How does an antibody grip a surface where greasy and charged side chains lie side by side? Burying the former pays, while stripping water from the latter costs unless they find new partners. That is the problem posed by the helices and loops of our target, a bacterial ABM domain-containing protein. Every structure and binding effect here is computed, not measured.

The target: MVLEVALIDILPGNEDAFAAAYAEGHKLLVGTPGCRSVRMTRGVESPSRFVLLVEWDSVEAHEQNFRASDRFTRWRELIGPHFAAPPRVEHFVDVAV

The starting antibody Fv: VH: QVQLQQWGAGLLKPSETLSLTCAVYGGSLSSYYWSWIRQPPGKGLEWIGEIQHYGHTNYNPSLKSRVTMSVDTSKNQFSLKVSSVTAADTAVYFCARSAQNMFNLDVWGKGTTVTVSS VL: QSVLTQPPSASGTPGQRVSISCSGSSSLLGGNPVWWYQQLPGTAPKLLIFGNNQRPSGVPDRFSGSKSGTSASLAISGLRSEDEADYYCAAQKFGKLLIVFGTGTKVTVL

Modelled complex:
Amino acid sequence: MVLEVALIDILPGNEDAFAAAYAEGHKLLVGTPGCRSVRMTRGVESPSRFVLLVEWDSVEAHEQNFRASDRFTRWRELIGPHFAAPPRVEHFVDVAV
Amino acid sequence: QVQLQQWGAGLLKPSETLSLTCAVYGGSLSSYYWSWIRQPPGKGLEWIGEIQHYGHTNYNPSLKSRVTMSVDTSKNQFSLKVSSVTAADTAVYFCARSAQNMFNLDVWGKGTTVTVSS
Amino acid sequence: QSVLTQPPSASGTPGQRVSISCSGSSSLLGGNPVWWYQQLPGTAPKLLIFGNNQRPSGVPDRFSGSKSGTSASLAISGLRSEDEADYYCAAQKFGKLLIVFGTGTKVTVL
């Protein structure tokens, strides 16, 4: 299990349109094989900044089942127009306690 | 800084297959889409399509039946083929980069002139 | 068909302001942002504006963009001889992965 963290900067003034597009984009993520959970958060200090958090079975599941698929084509069509910069995407694992 | 270097055959006869290659220096193919754009002499720009490092493609519907793109990750290169060329395919062909979630064509090759004889 | 229409030419003297319009259908300009590209003679296009009015790093602030409804505009203030080029707007067709370029505008510095 890995956590995808995507830092998303949205064009100022496009935040509501982005959130509406994400309502459809959310379904694409939730329906993807190997996706365990999806959470989109909006910045308090920076309201045009969003953080997408997705739990995946593996990095391979994210890459092969979402990014390399027609789901990602549709995702990019829906939300891509609203970005101020390319999203920064990384994967993390839990630190043992 | 990322740079694109492109090459391929510049003179073709009708019905031949156009084949062009673009090499990526100073960066990797991942996290981006890699595009081909053409410009007929004295005319505007036409987007041909794009490919990502996994091999997934999106083509301009007007060209889709004749266009194939490919990627070679071991060489950090991507390629364009256009089958059954005619004089209408005479153009300067550019490769370009865009961010995977954006449509900013922010890095361009220098262009390859392709002439299809009559 | 999906066309982004620009005036074929525009001109000005050094120091003047030149504006270039870009118009299209609502499927091209209604909901999606516009891009602008500069193509100097004999060279590849260069990204000049994205997101209607955002400048990439390295693009001078004398280049500015705007969009209202189904119309967009590029302005060049303080015109210089090196601005003599072809300028293209671009848009993504709504709901499609199709990039459409405008008809192009040749800017001449007199």
């Amino acid at each position: 299990m890995v956590l995808e963290v995507a830092l998303i900067d949205i064009l100022p003034g496009n935040e509501d349109a982005f959130a509406a597009a994400y309502a459809e984009g959310h379904k694409l993520l939730v329906g993807t094989p190997g996706c365990r959970s999806v959470r989109m958060t909006r910045g308090v200090e920076s309201p045009s900044r969003f953080v997408l958090l997705v739990e995946w079975d593996s990095v391979e599941a994210h890459e092969q089942n979402f990014r390399a698929s027609d789901r990602f084509t549709r995702w990019r069509e829906l939300i891509g127009p609203h970005f101020a910069a390319p999203p920064r995407v990384e994967h993390f694992v839990d630190v043992a306690v | 800084q990322v740079q694109l270097q492109q090459w391929g055959a510049g003179l073709l006869k009708p019905s031949e297959t156009l084949s062009l290659t673009c090499a990526v220096y100073g960066g990797s193919l991942s996290s981006y889409y890699w595009s081909w754009i053409r410009q007929p002499p004295g005319k505007g720009l036409e987007w041909i399509g794009e490919i990502q490092h996994y091999g997934h493609t999106n083509y301009n519907p007007s060209l889709k039946s004749r266009v194939t793109m490919s990627v070679d990750t071991s060489k950090n290169q991507f390629s364009l083929k256009v089958s059954s060329v005619t004089a209408a395919d005479t153009a300067v062909y550019f490769c370009a980069r865009s961010a995977q979630n954006m449509f900013n064509l922010d890095v361009w090759g220098k262009g390859t002139t392709v002439t299809v004889s009559s | 068909q999906s066309v982004l229409t620009q005036p074929p030419s525009a001109s000005g003297t050094p120091g003047q302001r030149v504006s270039i319009s870009c118009s299209g259908s609502s499927s091209l300009l209604g909901g999606n942002p516009v891009w602008w590209y500069q193509q100097l003679p004999g060279t590849a296009p260069k990204l000049l504006i994205f997101g209607n009015n955002q400048r990439p790093s390295g693009v001078p602030d004398r280049f500015s963009g705007s969009k209202s409804g189904t119309s967009a505009s590029l302005a060049i203030s303080g015109l210089r001889s090196e601005d003599e080029a072809d300028y293209y707007c671009a848009a993504q067709k709504f709901g499609k992965l199709l990039i459409v370029f405008g008809t192009g505008t040749k800017v001449t510095v007199l």

Numbering is sequential along each chain. Binder residues are marked heavy or light, and all others belong to the target.

The starting design has no reliable pose from which to read contacts. If we swap in heavy Tyr33Phe, does it hold the target any differently? Yes, it is predicted to hold on better, and this variant becomes the working design. The new ring rests against Phe72 and Arg76. Only a hydroxyl is removed, so that polar group is probably awkward to bury here.

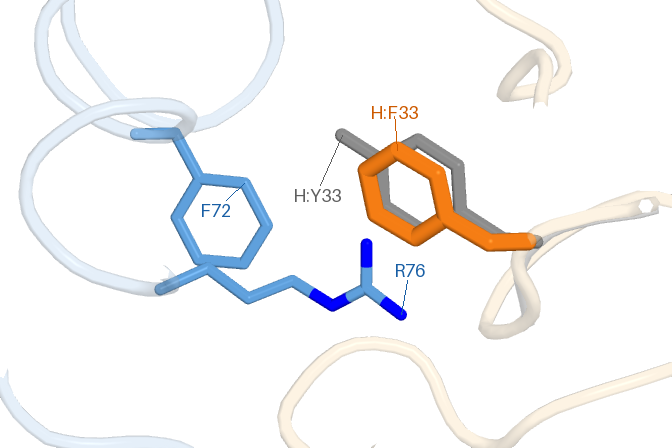
Heavy Tyr33Phe beside Phe72 and Arg76, with the old side chain gray, the new one orange and target residues blue. Dashes in these pictures mark polar contacts in a single prediction; only those that persist from model to model count as bonds in the text.

Heavy Ser30 has no steady partner, while heavy Asn101 lies against Phe72, Phe83 and Pro87. Do heavy Ser30Arg and heavy Asn101Leu together compromise binding? No, the prediction improves, and both carry forward. The leucine keeps those neighbours and adds Arg76, while the arginine makes no consistent contact. Nearby, heavy His56 moves from Ser69 to Thr73. With paired mutations, we cannot assign the credit.

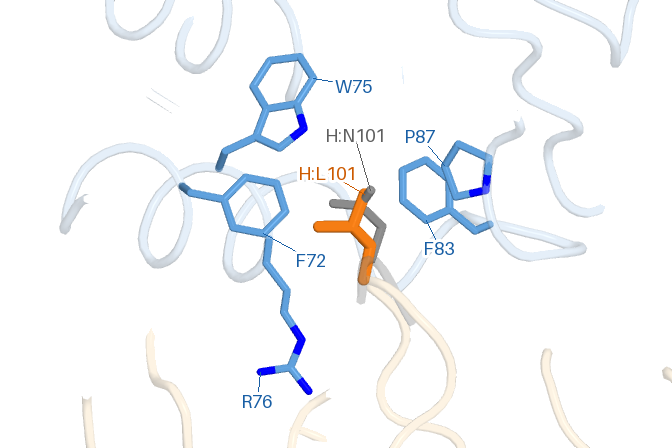
Heavy Asn101Leu among Phe72, Arg76, Phe83 and Pro87.

Light Pro33 sits against Leu11 and Pro81, and light Gly51 grazes Leu11. How should we rate light Pro33Tyr with light Gly51Phe? Very harmful, most likely, so the working design stands. The model can no longer place the binder reliably. Two large rings may crowd this edge of the site, though either could be responsible.

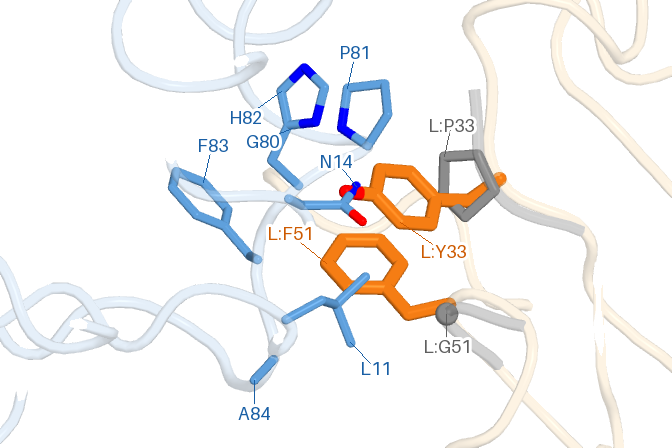
Light Pro33Tyr and light Gly51Phe, laid onto the earlier pose near Leu11, Gly80 and Pro81.

Light Leu97 leans on Thr73 and Glu77, and light Pro33 still meets Leu11 and Pro81. Is the interaction likely to be reinforced by light Pro33Val with light Leu97Gly? Yes, likely reinforced, and we keep both. The valine retains Pro81, the glycine just brushes Glu77, and heavy Phe103 trades Gly80 for Glu77. Removing leucine may give that acid room, but the mutations' effects are not separated.

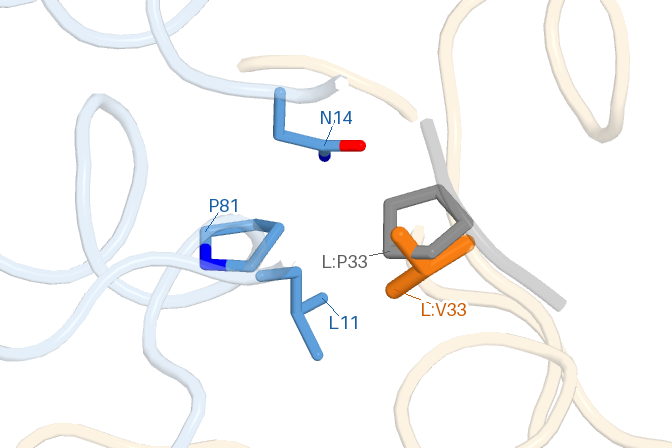
Light Pro33Val with Leu11, Asn14 and Pro81.

Light Gly51 only skims Leu11. In the model, does light Gly51Tyr tighten or loosen the complex? It loosens it, so glycine stays. The tyrosine contacts Leu11, Gly80 and Pro81 and hydrogen-bonds to the Gly80 backbone, yet heavy Gln52 and heavy His56 lose their hydrogen bonds to Thr73. A ring here may shift the whole binder, at a cost elsewhere.

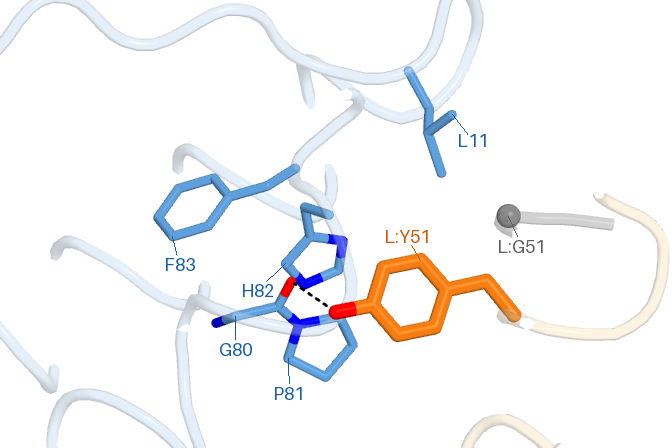
Light Gly51Tyr near Leu11, Gly80 and Pro81.

Heavy Ser31 just reaches Arg67. With heavy Ser31Arg, does the binder hold on any differently? Yes, its predicted hold weakens, and we keep serine. The arginine forms a salt bridge with Glu63 but also presses against positively charged Arg67, and heavy His56 loses its hydrogen bond to Thr73. Repulsion plausibly outweighs the new attraction.

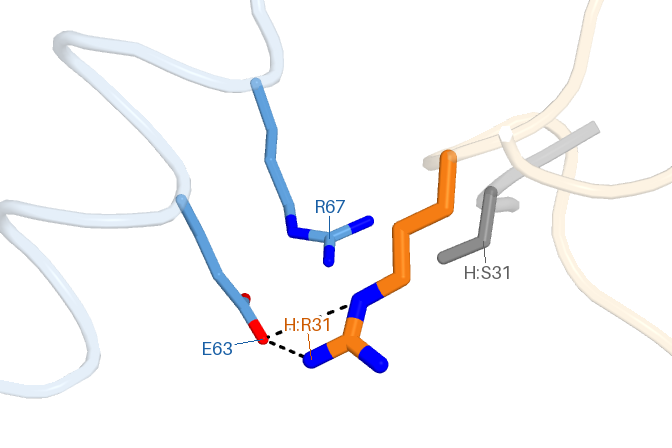
Heavy Ser31Arg with Glu63 and Arg67.

Heavy Phe33 now nestles against Phe72, Thr73 and Arg76. Does heavy Phe33Ala compromise binding? Yes, severely in the prediction, so phenylalanine remains. No dependable pose emerges, and a methyl group presumably cannot fill the ring's space. Taken with tyrosine, this suggests a position that needs bulk without a polar tip.

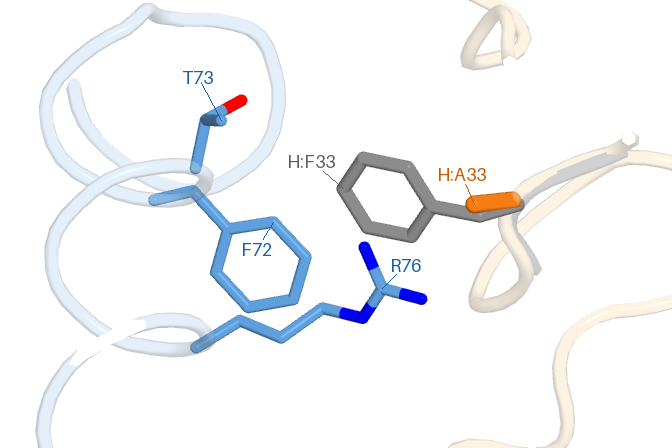
Heavy Phe33Ala, laid onto the earlier pose beside Phe72, Thr73 and Arg76.

Heavy Glu50 forms a salt bridge with Arg76, and light Gln92 grazes Glu77 and Pro81. What should we make of heavy Glu50Gln with light Gln92Trp? Most likely very damaging, and neither is kept. The model finds no trustworthy pose. Neutralizing the partner of Arg76 could explain this, as could forcing an indole in beside Glu77.

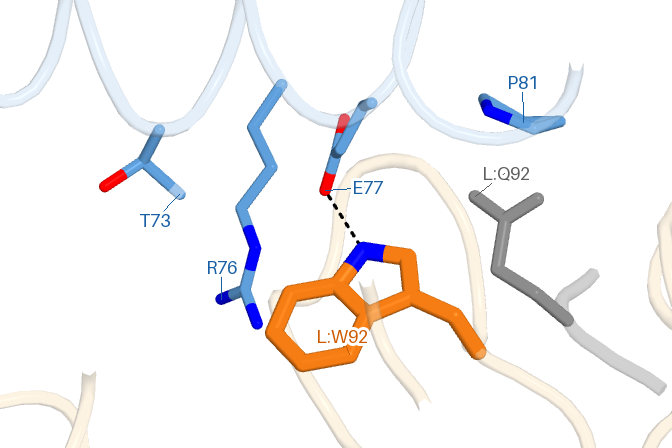
Light Gln92Trp among Thr73, Arg76, Glu77 and Pro81.

Light Lys96 makes only glancing contact with Glu77. Should we expect light Lys96Asn to reinforce the interaction? No, it is likely undermined, and lysine stays. Asparagine touches Glu77 just as faintly, so local contacts explain little. Losing a positive charge near that acid may matter, and farther off, heavy Gln52 and heavy His56 let go of Thr73.

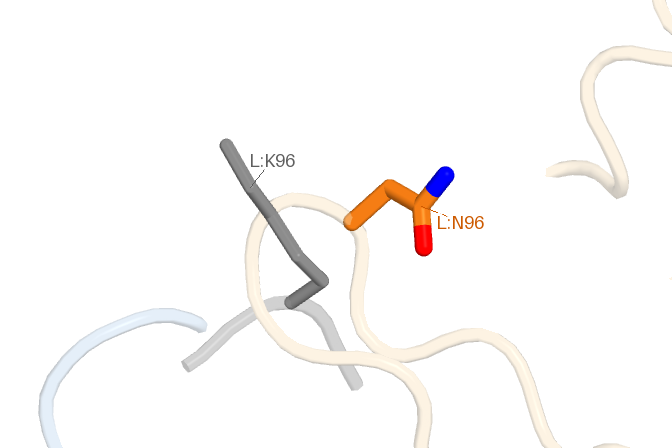
Light Lys96Asn, with the old binder laid onto the new pose and no target residue close enough to draw.

Heavy Gln100 brushes Arg67, Pro86 and Pro87. Does heavy Gln100Trp tighten or loosen the modelled complex? Neither; it fares about the same, and the working design is unchanged. Tryptophan lies against all three and Phe72, while heavy Gln52 loses its hydrogen bond to Thr73. Covering more surface apparently brings no net gain here.

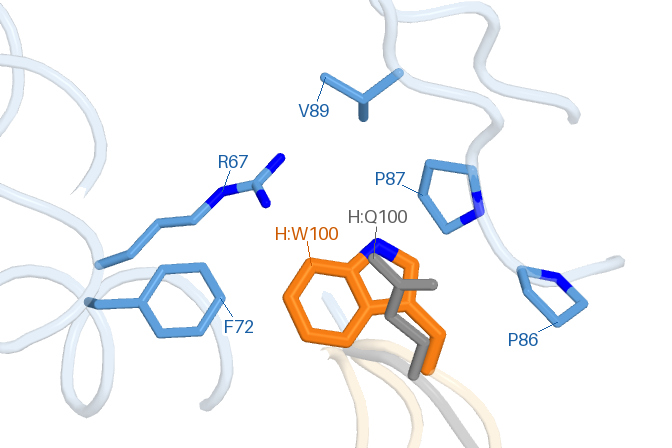
Heavy Gln100Trp with Arg67, Phe72, Pro86 and Pro87.

Light Gly95 makes a backbone hydrogen bond to Arg74, and light Gly97 skims Glu77. If we bring in light Gly95Trp and light Gly97His, does the grip change? Yes, it is predicted to be far weaker, so both glycines stay. The binder has no convincing placement. This loop may need glycine's small size or backbone freedom at one or both positions.

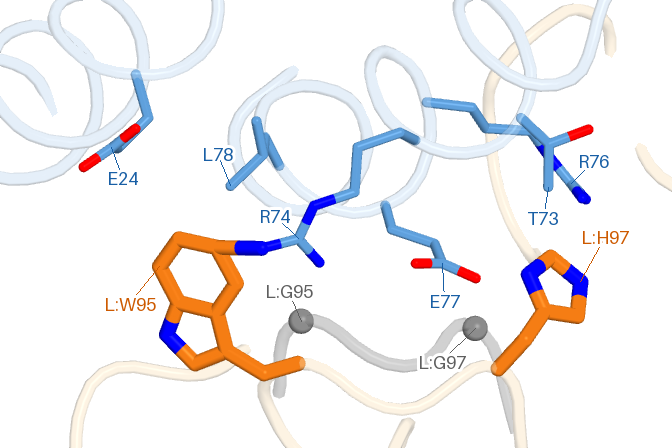
Light Gly95Trp and light Gly97His near Thr73, Arg74, Glu77 and Leu78.

Heavy Phe103 rests on Arg76, Glu77 and Pro81. Does heavy Phe103Tyr compromise binding? Yes, according to the model, and we retain phenylalanine. Tyrosine keeps only the Arg76 contact. Its hydroxyl probably fits poorly and displaces the ring, echoing the preference at heavy position 33.

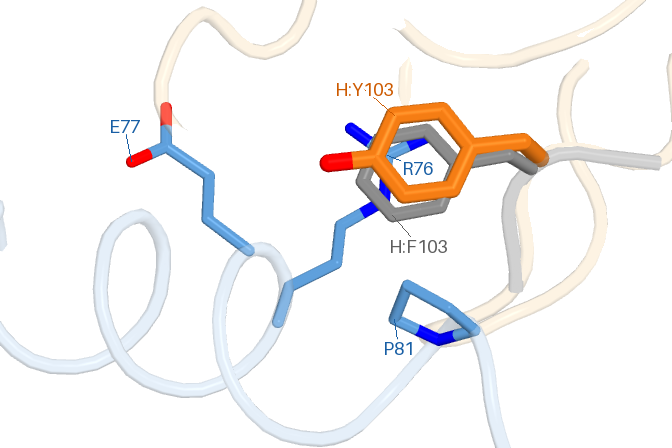
Heavy Phe103Tyr beside Arg76, Glu77 and Pro81.

Return to heavy Gln100, in faint contact with Arg67, Pro86 and Pro87. How does heavy Gln100Glu rate? Beneficial, most likely, and it joins the working design. Glutamate forms a salt bridge with Arg67, lies against Phe72 and makes a backbone hydrogen bond to Arg76. Heavy Tyr54 also gains Glu63 and Arg67, though some contacts with Thr73 and Pro81 go. Since the side chain's shape hardly changes, charge is the likely cause.

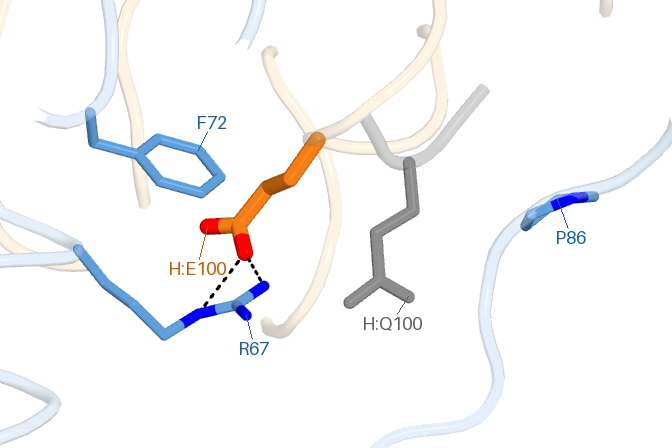
Heavy Gln100Glu with Arg67, Phe72 and Pro86.

Light Gly97 now makes a backbone hydrogen bond to Glu77. Is light Gly97Asp likely to reinforce the interaction? No, it is predicted to undermine it badly, so glycine remains. Aspartate keeps that bond, contacts Thr73 and even forms a salt bridge with Arg76, but it sits against negatively charged Glu77. As at heavy position 31, a neighbouring like charge seems to override a salt bridge, and crowding may add to the cost.

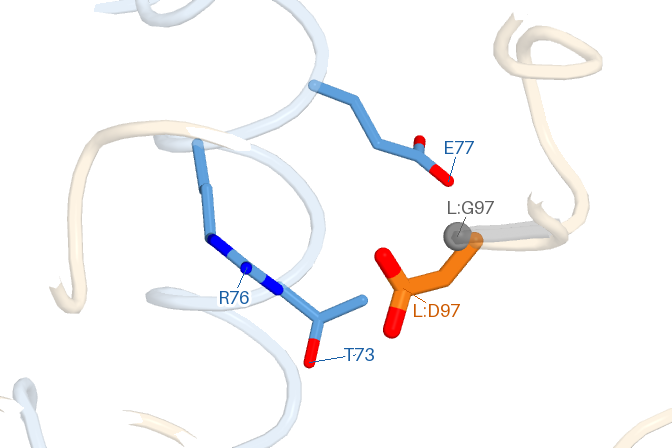
Light Gly97Asp among Thr73, Arg76 and Glu77.

Heavy Leu101 touches Phe72, Phe83 and Pro87. In the model, does restoring asparagine through heavy Leu101Asn tighten or loosen the complex? It tightens it, and we adopt the mutation. The neighbours are identical, so contacts do not explain the gain. The result does hint that the earlier paired improvement owed more to heavy Arg30 than to leucine.

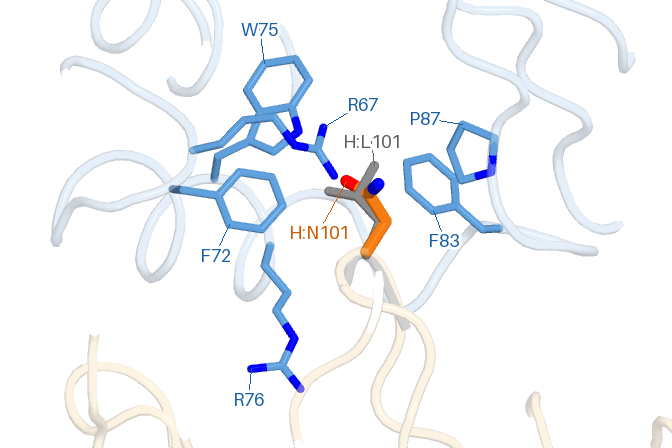
Heavy Leu101Asn near Phe72, Phe83 and Pro87.

Heavy Arg30 now forms a salt bridge with Glu63, while heavy Glu100 pairs with Arg67 and contacts Phe72 and Arg76. If we swap in heavy Arg30Thr and heavy Glu100Met, does the hold change? Yes, it is predicted to slacken, and neither is kept. Threonine has no steady partner. Methionine lies against Arg67 and Phe72 and preserves the backbone bond to Arg76. Losing both salt bridges is the probable cause, though their shares are unknown.

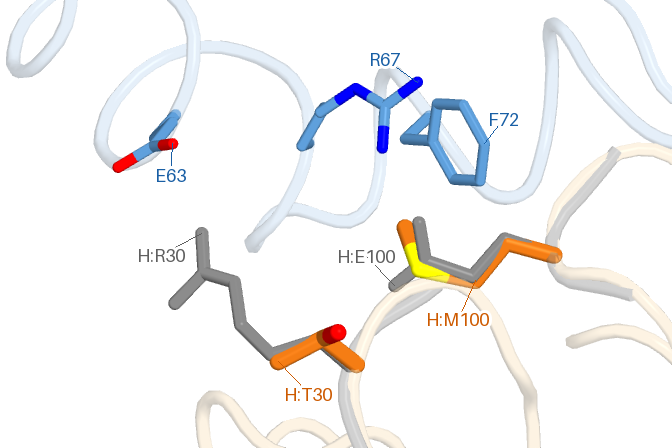
Heavy Glu100Met and heavy Arg30Thr with Glu63, Arg67 and Phe72.

The best design of the series carries heavy Ser30Arg, heavy Tyr33Phe, heavy Gln100Glu, light Pro33Val and light Leu97Gly. It is predicted to bind far better than the start, with a confidently modelled interface.

Its sequence: VH: QVQLQQWGAGLLKPSETLSLTCAVYGGSLRSYFWSWIRQPPGKGLEWIGEIQHYGHTNYNPSLKSRVTMSVDTSKNQFSLKVSSVTAADTAVYFCARSAENMFNLDVWGKGTTVTVSS VL: QSVLTQPPSASGTPGQRVSISCSGSSSLLGGNVVWWYQQLPGTAPKLLIFGNNQRPSGVPDRFSGSKSGTSASLAISGLRSEDEADYYCAAQKFGKGLIVFGTGTKVTVL

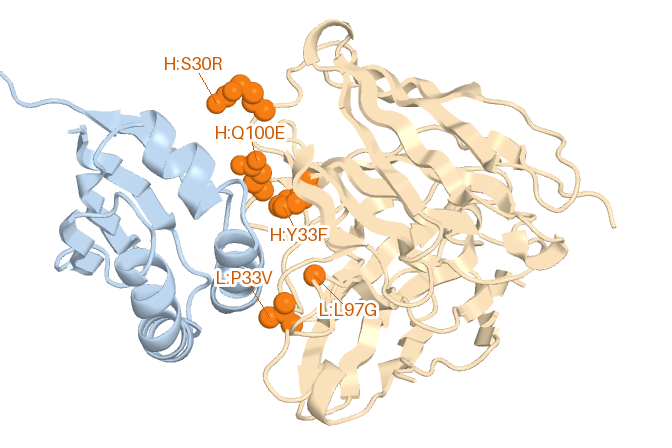
The whole final complex, with the target pale blue, the binder pale orange and side chains that differ from the start as orange spheres.

So what does this target want? At the centre, the predictions favor plain aromatic rings: heavy Phe33 against Phe72 and Arg76, and heavy Phe103 against Arg76 and Glu77. Around them they favor complementary charges, with heavy Glu100 facing Arg67 and, on evidence from paired mutations, heavy Glu50 facing Arg76 and heavy Arg30 facing Glu63. Asparagine is preferred to leucine at heavy 101, despite its greasy neighbours. Near Glu77, the favored loop has light Gly95, light Lys96 and light Gly97, all making backbone hydrogen bonds to that acid, while compact light Val33 covers Pro81.

The predictions disfavor hydroxyls on the central rings, a small residue at heavy 33, and bulk at light 51 or in the glycine-rich light loop. They also disfavor salt bridges that bring like charges together, as with arginine at heavy 31 or aspartate at light 97.